Fitting a nanobody to a LexA-type DNA-binding domain

The target is a LexA repressor DNA-binding domain-containing protein from Chloroflexota. The site is a helical face and its neighboring loops, with a small hydrophobic patch ringed by charges. The structures here are predictions, and every effect on binding is computed from them rather than measured.

Target sequence: MSYISEMKPETARVLAYLREYVKARNGMAPALNEVSKACYMSINQVRIHLEILEARGFLRREPRRARAIWLIDDADD

Starting nanobody: QVQLQESGGGLVQPGGSLRLSCAASGTTSTFEYAGWYRQAPGKERELVASIGPFHGTVYAESVEGRFTISRDNVKNTLYLQMNSLKPEDTAMYYCRDFDLDSWGQGTQVTVSS

Predicted starting complex, target first:
């Protein structure tokens, strides 16, 4: 919650969608096209926001593999 | 055409300091989401530090406490202050403006005795 307040609304929207999706699907991450459709962004805009979120410590990802996104959980810190 | 240009690299002894700068040519970069990455020979480019629009910073574990990322909104310039440099910090350093999806051309930092 405090981390979301430190980002632009469109970036926060992507993170919120990722969290909801992963929670609802037992850890499975969305494909980029699912994020694109749900967040009303181009695939390229989604990629940029994922790179921002990774650089900001909210997730790790493997760009060459579908659904290869792992959220970083504050509870483990 | 937007170009990012790093400067401030060089050869330095272990324990030394360097300050890297990244300037944008043109008028469009704000560095609201920005970062520094580095790439050593034979390795993948890795994040060193990032800064967000509300001044939050994130550092790689290997540089935390030694490096400081900052931004000057008047000069529209991104900085990386590097203290207590180690040989393992030797790499090409790149700045990145995420909002423009842009990379700098790199500046070499070499730490050796």
């Amino acid at each position: 919650m405090s981390y979301i307040s430190e980002m632009k609304p469109e970036t926060a929207r992507v993170l919120a969608y990722l969290r909801e999706y992963v929670k609802a699907r037992n850890g499975m991450a969305p494909a980029l096209n699912e994020v694109s459709k749900a967040c009303y962004m181009s695939i390229n805009q989604v990629r940029i926001h994922l790179e921002i979120l990774e650089a900001r410590g909210f997730l790790r990802r493997e760009p060459r593999r579908a659904r290869a996104i792992w959220l970083i959980d504050d509870a483990d810190d | 055409q937007v170009q990012l240009q790093e400067s401030g690299g060089g050869l330095v002894q272990p324990g030394g300091s360097l300050r890297l700068s990244c300037a944008a040519s043109g008028t469009t970069s704000t560095f609201e989401y920005a970062g520094w990455y580095r790439q050593a020979p034979g390795k993948e480019r890795e994040l060193v530090a990032s800064i967000g629009p509300f001044h939050g910073t994130v550092y790689a574990e290997s540089v935390e406490g030694r490096f400081t990322i900052s931004r000057d909104n008047v000069k529209n310039t991104l900085y990386l202050q590097m203290n207590s440099l180690k040989p393992e910090d030797t790499a090409m350093y790149y700045c990145r403006d995420f909002d423009l999806d842009s990379w700098g051309q790199g500046t070499q930092v070499t730490v050796s005795s």

Numbering is sequential along each chain, not by an antibody scheme. At the start, the binder's F98 lies against target E51, I52 and A55, while its CDR2 loop spans target E6, M7, A55 and R56. Salt bridges join binder E32 and D99 to target K8, binder R96 to target E51, and binder D101 to target R47. Each round modifies the best design so far and is compared with it.

Round 1 tries Y33W+P53E+V58E+D101Y, and predicted affinity falls. The nanobody docks differently. In CDR1, W33 gives up the tyrosine's hydrogen bonds to target K8 and T11 and rests on Q45, I48 and H49. Binder E58 gains a salt bridge to target R56, but E53 has no stable partner and Y101 cannot keep the bridge to target R47. No single substitution can be blamed.

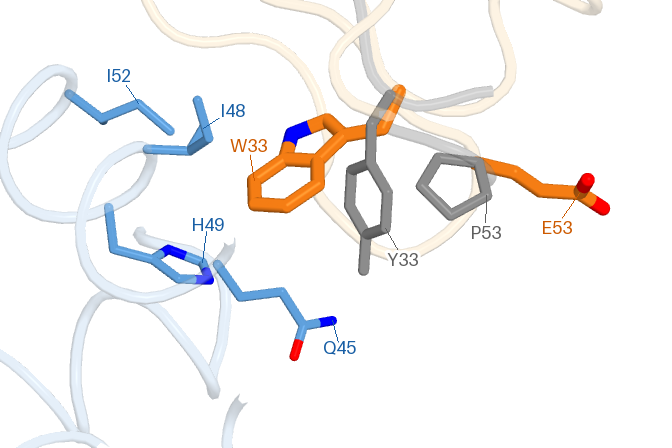
Y33W and P53E near target Q45, I48, H49 and I52, with the old binder laid onto the new pose, old side chains gray, new ones orange and target residues blue. Only one of the repeated predictions is pictured each time, with dashes for its possible hydrogen bonds; the text goes by what most predictions agree on, which may be fewer bonds.

Round 2 makes F54L in CDR2, which is expected to hurt. The phenylalanine covers target E6 and M7, whereas leucine reaches only E6, adding a backbone hydrogen bond. Binder S50 also gains hydrogen bonds to target R56, but these apparently do not repay the loss of a broad ring against methionine.

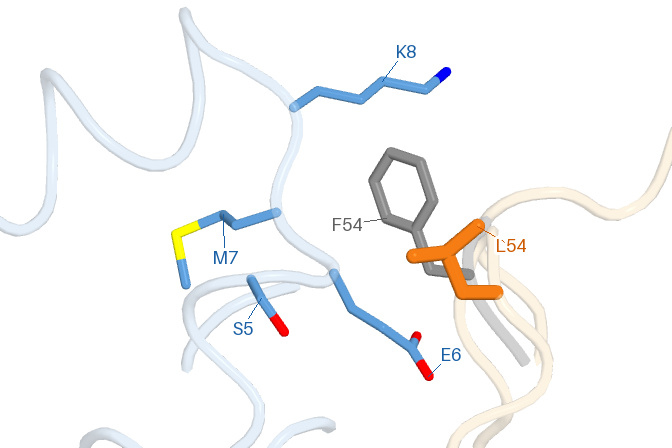
F54L beside target S5, E6, M7 and K8.

In round 3, I51W+R96S brings a large predicted loss. The model finds no reliable binding arrangement. Binder I51 only grazes target R56, but R96 in CDR3 pairs with target E51, a salt bridge serine cannot make. Either that loss or the tryptophan's bulk could be responsible.

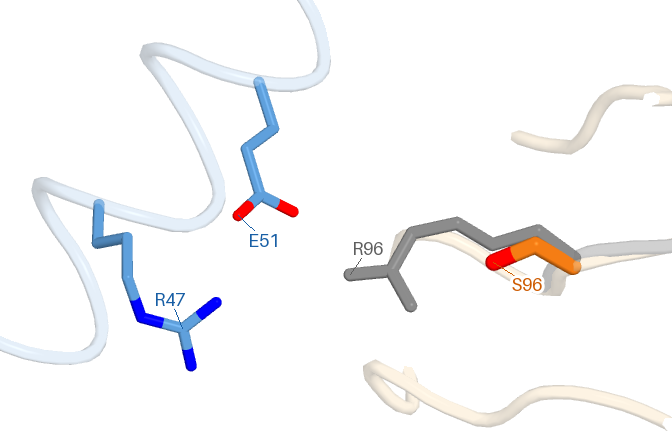
R96S overlaid on the earlier pose, with target R47 and E51.

With G52L in round 4, the nanobody is much less likely to bind, by the model. Binder G52 has only a glancing contact with target R56, yet the variant cannot be placed with confidence. Glycine may be needed for its small size or for the backbone shapes it allows in CDR2.

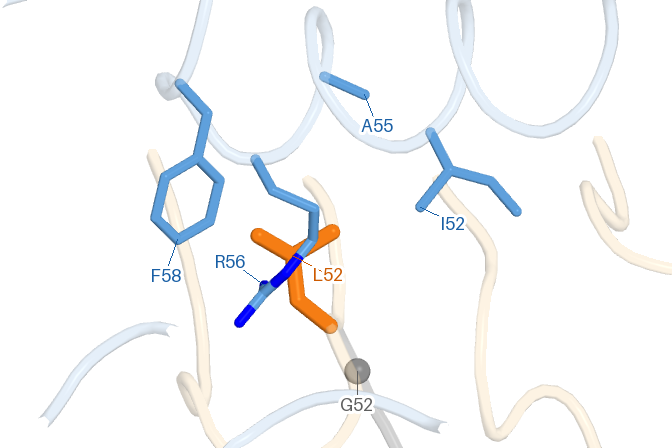
G52L overlaid on the earlier pose, with target I52, A55, R56 and F58.

Round 5 combines I51S+G52W, and predicted affinity drops sharply. Both original residues just brush target R56, and the new complex is too uncertain to read. Tryptophan could crowd the loop, while serine removes a hydrophobic side chain that may support it.

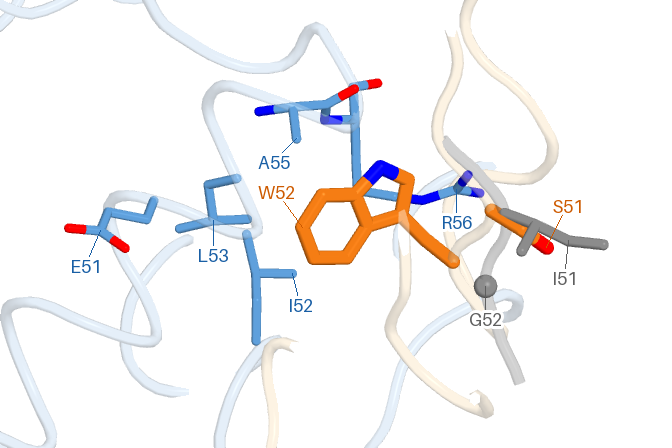
I51S and G52W overlaid on the earlier pose, with target I52, A55 and R56.

Round 6, I51D+F98H, underperforms badly in silico. No dependable pose emerges. Histidine is smaller and more polar than binder F98, so it plausibly suits target I52 and A55 less well, though the new charge at binder position 51 could also be at fault.

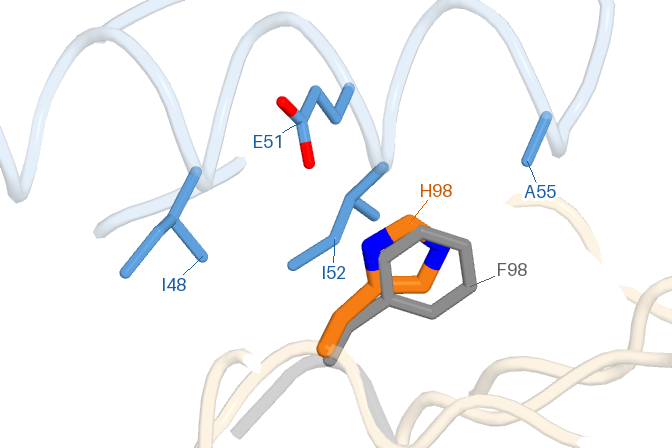
F98H overlaid on the earlier pose, with target I48, E51, I52 and A55.

Round 7 tests G56P, a large predicted loss. Binder G56 hydrogen-bonds through its backbone to target R56, and with proline the docking becomes uncertain. Proline restricts the backbone and lacks an amide hydrogen, either of which could upset this part of the loop.

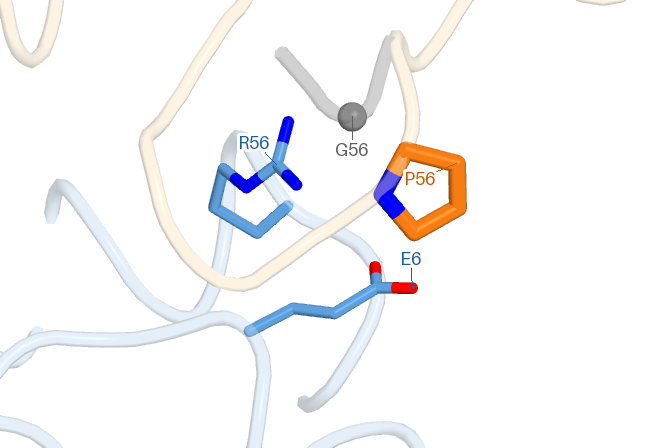
G56P overlaid on the earlier pose, with target E6 and R56.

G52R, in round 8, is expected to hurt a great deal. It yields no trustworthy complex. Arginine would bring a positive charge close to target R56, but neutral leucine fares poorly here too, so crowding or backbone strain is the simpler inference.

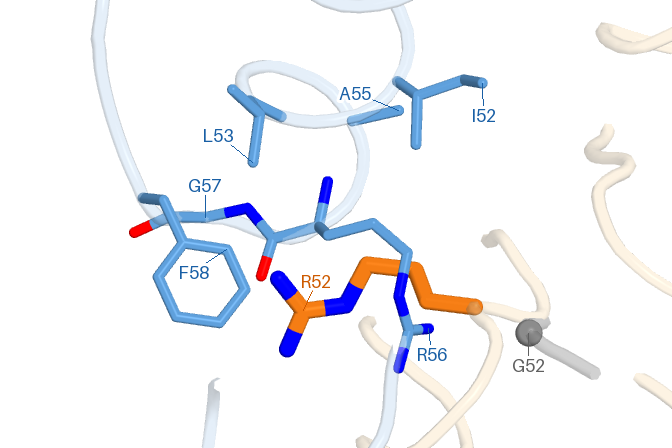
G52R overlaid on the earlier pose, with target A55, R56, G57 and F58.

Round 9 pairs Y33F+I51Y, and predicted affinity falls steeply. Phenylalanine lacks the hydroxyl that lets binder Y33 hydrogen-bond near target K8 and T11, and tyrosine adds bulk at binder position 51. With no credible pose, the two effects cannot be separated.

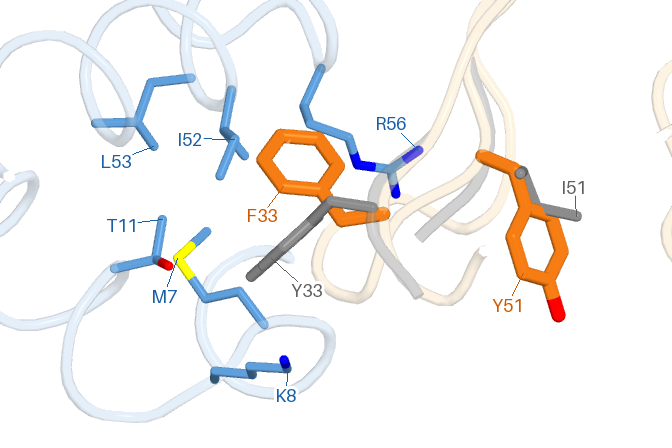
Y33F and I51Y overlaid on the earlier pose, with target K8, T11, I52 and R56.

Round 10 brings Y33A+G52P, which the model makes far less likely to bind. Its placement is unresolved. Alanine removes the ring that lies against target K8, T11 and I52, but stiffening binder position 52 may be enough, given the other results there.

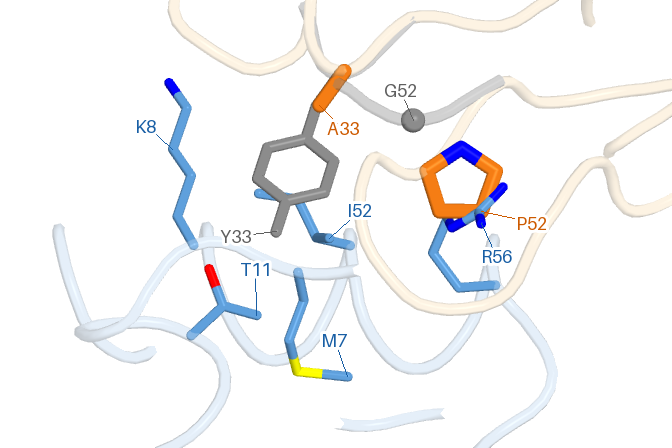
Y33A and G52P overlaid on the earlier pose, with target K8, T11, I52 and R56.

In round 11, Y33F+S50G gives a heavy predicted loss. Binder S50 nestles against target A55 and hydrogen-bonds to its backbone. The pair strips a hydroxyl from both CDR1 and CDR2, which may be why the model cannot settle on a complex.

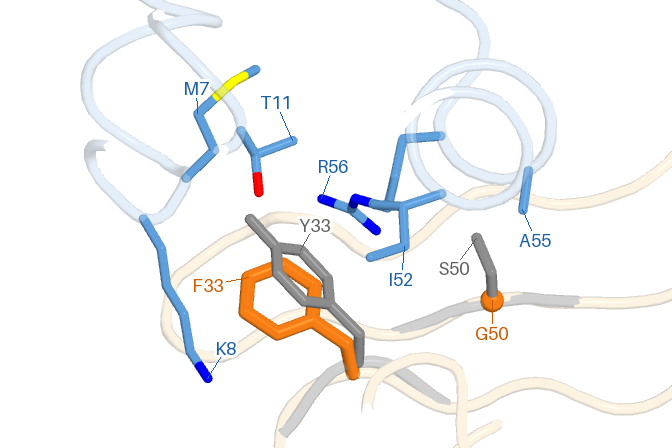
Y33F and S50G overlaid on the earlier pose, with target K8, T11, A55 and R56.

Round 12 makes D99E in CDR3, and predicted affinity rises. The longer acid keeps the salt bridge to target K8, although it approaches the like-charged target E10 and binder Y33 stops packing on target T11. Extra reach might help, but the contacts do not explain the gain. This becomes the best design so far.

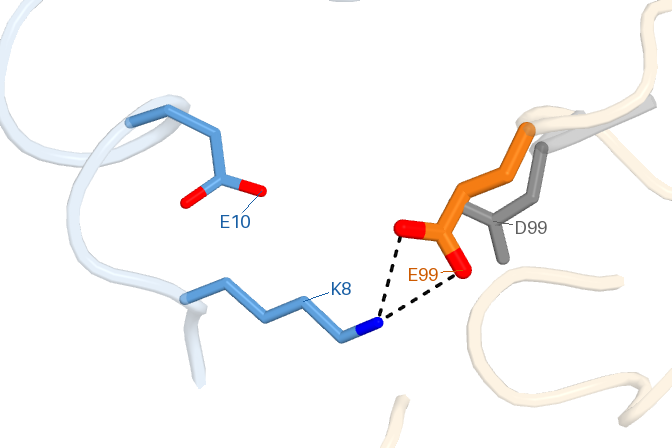
D99E with target K8 and E10.

Round 13 applies Y33N+F54Y+G56S+E99D, which outperforms that design in silico. Binder S56 keeps the backbone bond to target R56 and adds hydrogen bonds to E6 and R56, while Y54 keeps a ring on target E6 and M7. Binder N33 packs only on target I52, so the tyrosine's hydrogen bonds prove dispensable in this combination. The restored D99 is clear of target E10 but only skims K8. The serine's new bonds are a plausible source of the gain, though nothing isolates them. All four substitutions carry forward.

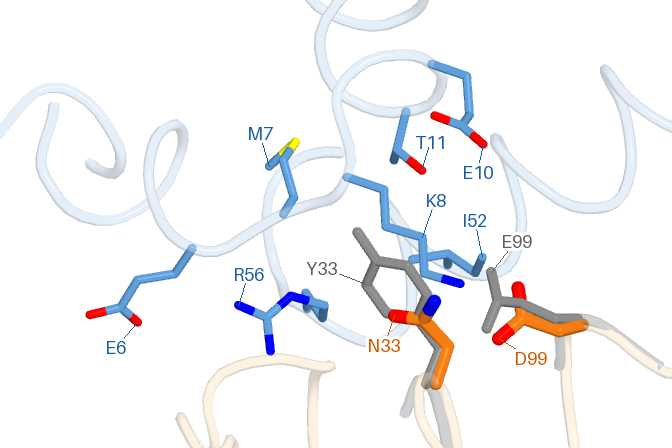
Y33N and E99D with target K8, E10, T11 and I52.

Round 14 tries V58N, and predicted affinity falls a long way. Binder V58, in CDR2, rests against target R56. Asparagine is similar in size but polar, and the model gives no clear pose that would explain the drop.

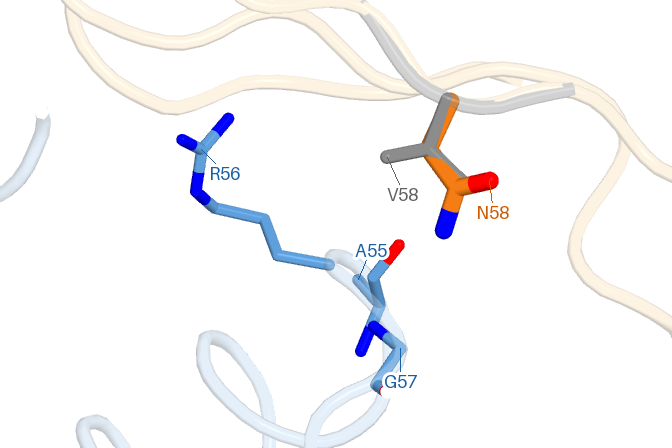
V58N overlaid on the earlier pose, with target A55, R56 and G57.

Round 15 introduces E32K+N33D+P53R+Y54R, a large predicted loss. Binder K32 loses the glutamate's salt bridge to target K8, as expected when a charge is reversed, and D33 makes only faint contact. The new arginines reach target E6, but they leave M7 uncovered. Across the interface, binder D101 loses its bridge to target R47 and F98 slips off target E51.

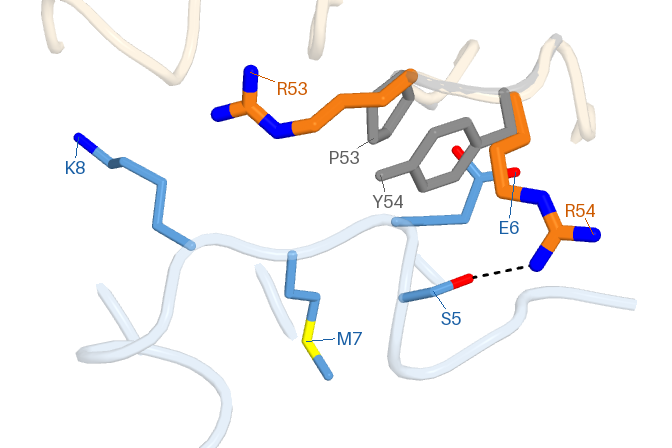
P53R and Y54R with target S5, E6, M7 and K8, the old binder laid onto the new pose.

E32K+D101G, in round 16, is expected to hurt severely. It removes acids that pair with target K8 and R47, along with binder D101's packing on target I48. No convincing pose remains, which fits a role for charge pairing on both sides of the site.

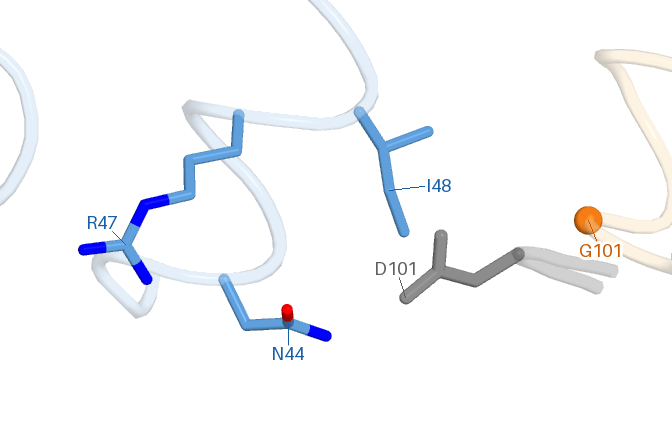
D101G with target N44, R47 and I48.

Round 17 makes V58Q, and the design is much less likely to bind, by the model. A longer, polar side chain replaces the valine against target R56. As with asparagine, the complex is too uncertain to show why.

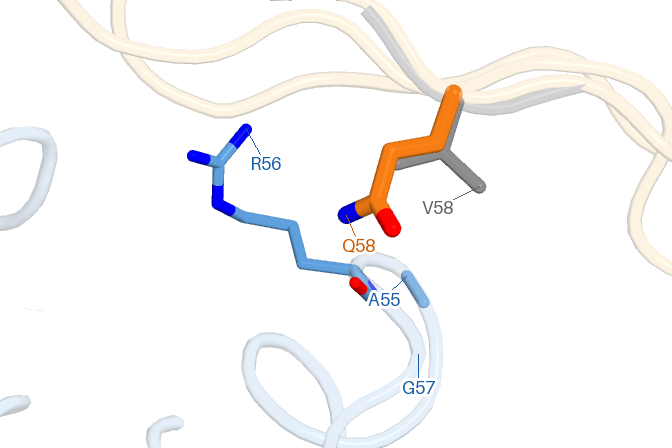
V58Q overlaid on the earlier pose, with target A55, R56 and G57.

Round 18 combines H55G+V58N for a predicted gain. Binder N58 still packs on target R56 and now hydrogen-bonds to the backbone of A55, while binder S56 gives up its bond to target E6 and its backbone bond to R56. Neither histidine nor glycine at binder position 55 holds a lasting contact, yet H55G is all that separates this design from round 14. Glycine may let CDR2 bend so that asparagine fits. H55G is not tested alone, and both substitutions are kept.

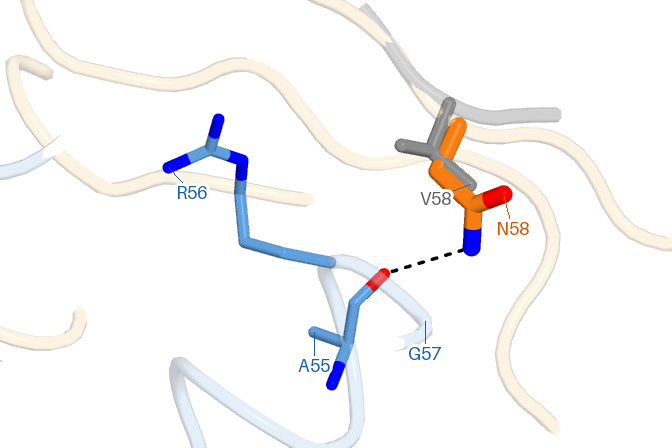
V58N with target A55, R56 and G57.

In round 19, E32S+S50G+P53A+F98Y sends predicted affinity far down. The binder loses the acid facing target K8, the hydroxyl bonded to A55 and the proline against M7, and it gains a hydroxyl near the hydrophobic patch. The model offers no firm pose, and any of these could contribute.

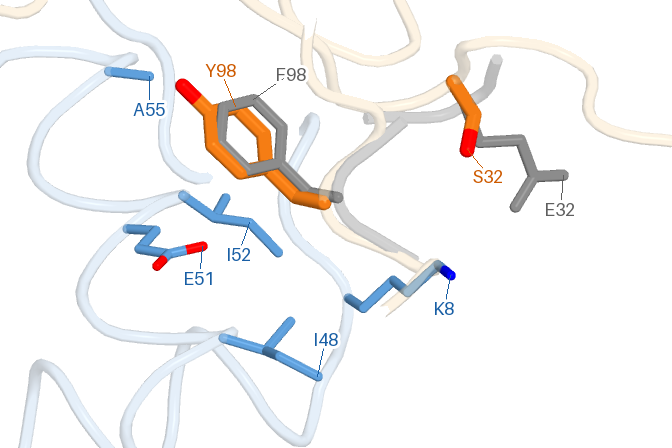
E32S and F98Y overlaid on the earlier pose, with target K8, E51, I52 and A55.

The best design overall comes from round 18 and differs from the start by Y33N+F54Y+H55G+G56S+V58N. It far outperforms the starting nanobody in silico, though its predicted interface is only moderately confident.

Final nanobody: QVQLQESGGGLVQPGGSLRLSCAASGTTSTFENAGWYRQAPGKERELVASIGPYGSTNYAESVEGRFTISRDNVKNTLYLQMNSLKPEDTAMYYCRDFDLDSWGQGTQVTVSS

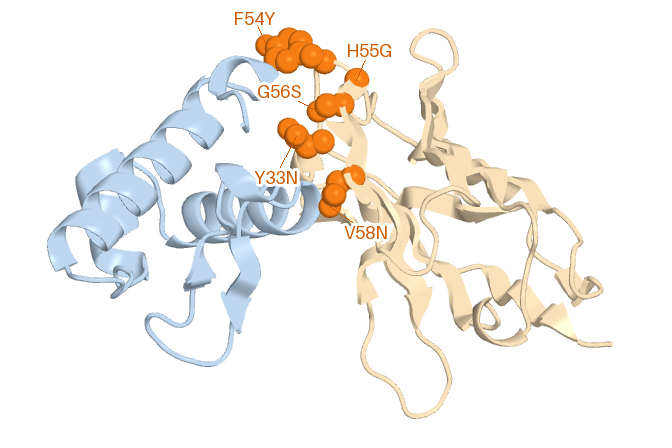
The whole final complex, with the target pale blue, the binder pale orange and side chains that differ from the start as orange spheres.

For this target, the predictions favor a hydrophobic center with matched charges around it. In the final model, binder F98 and framework L47 cover target A55, with F98 and N33 on target I52. Acids at binder positions 32 and 99 pair with target K8, D101 with target R47, and R96 with target E51. Much of the support for these pairings and for F98 comes from combined substitutions, so their individual worth is uncertain.

In CDR2, the predictions favor an aromatic ring at position 54, beside P53, to cover target E6 and M7. They also favor small polar side chains at 50, 56 and 58 that hydrogen-bond to target R56 or the backbone of A55, with asparagine at 58 favored only alongside glycine at 55. Glycine at 52 is best left alone, and so probably is isoleucine at 51, although it is never changed by itself. The changes to avoid, by the model, are proline at 56, leucine at 54, glutamine at 58 while H55 remains, and the removal or reversal of the charges that meet target K8, R47 and E51.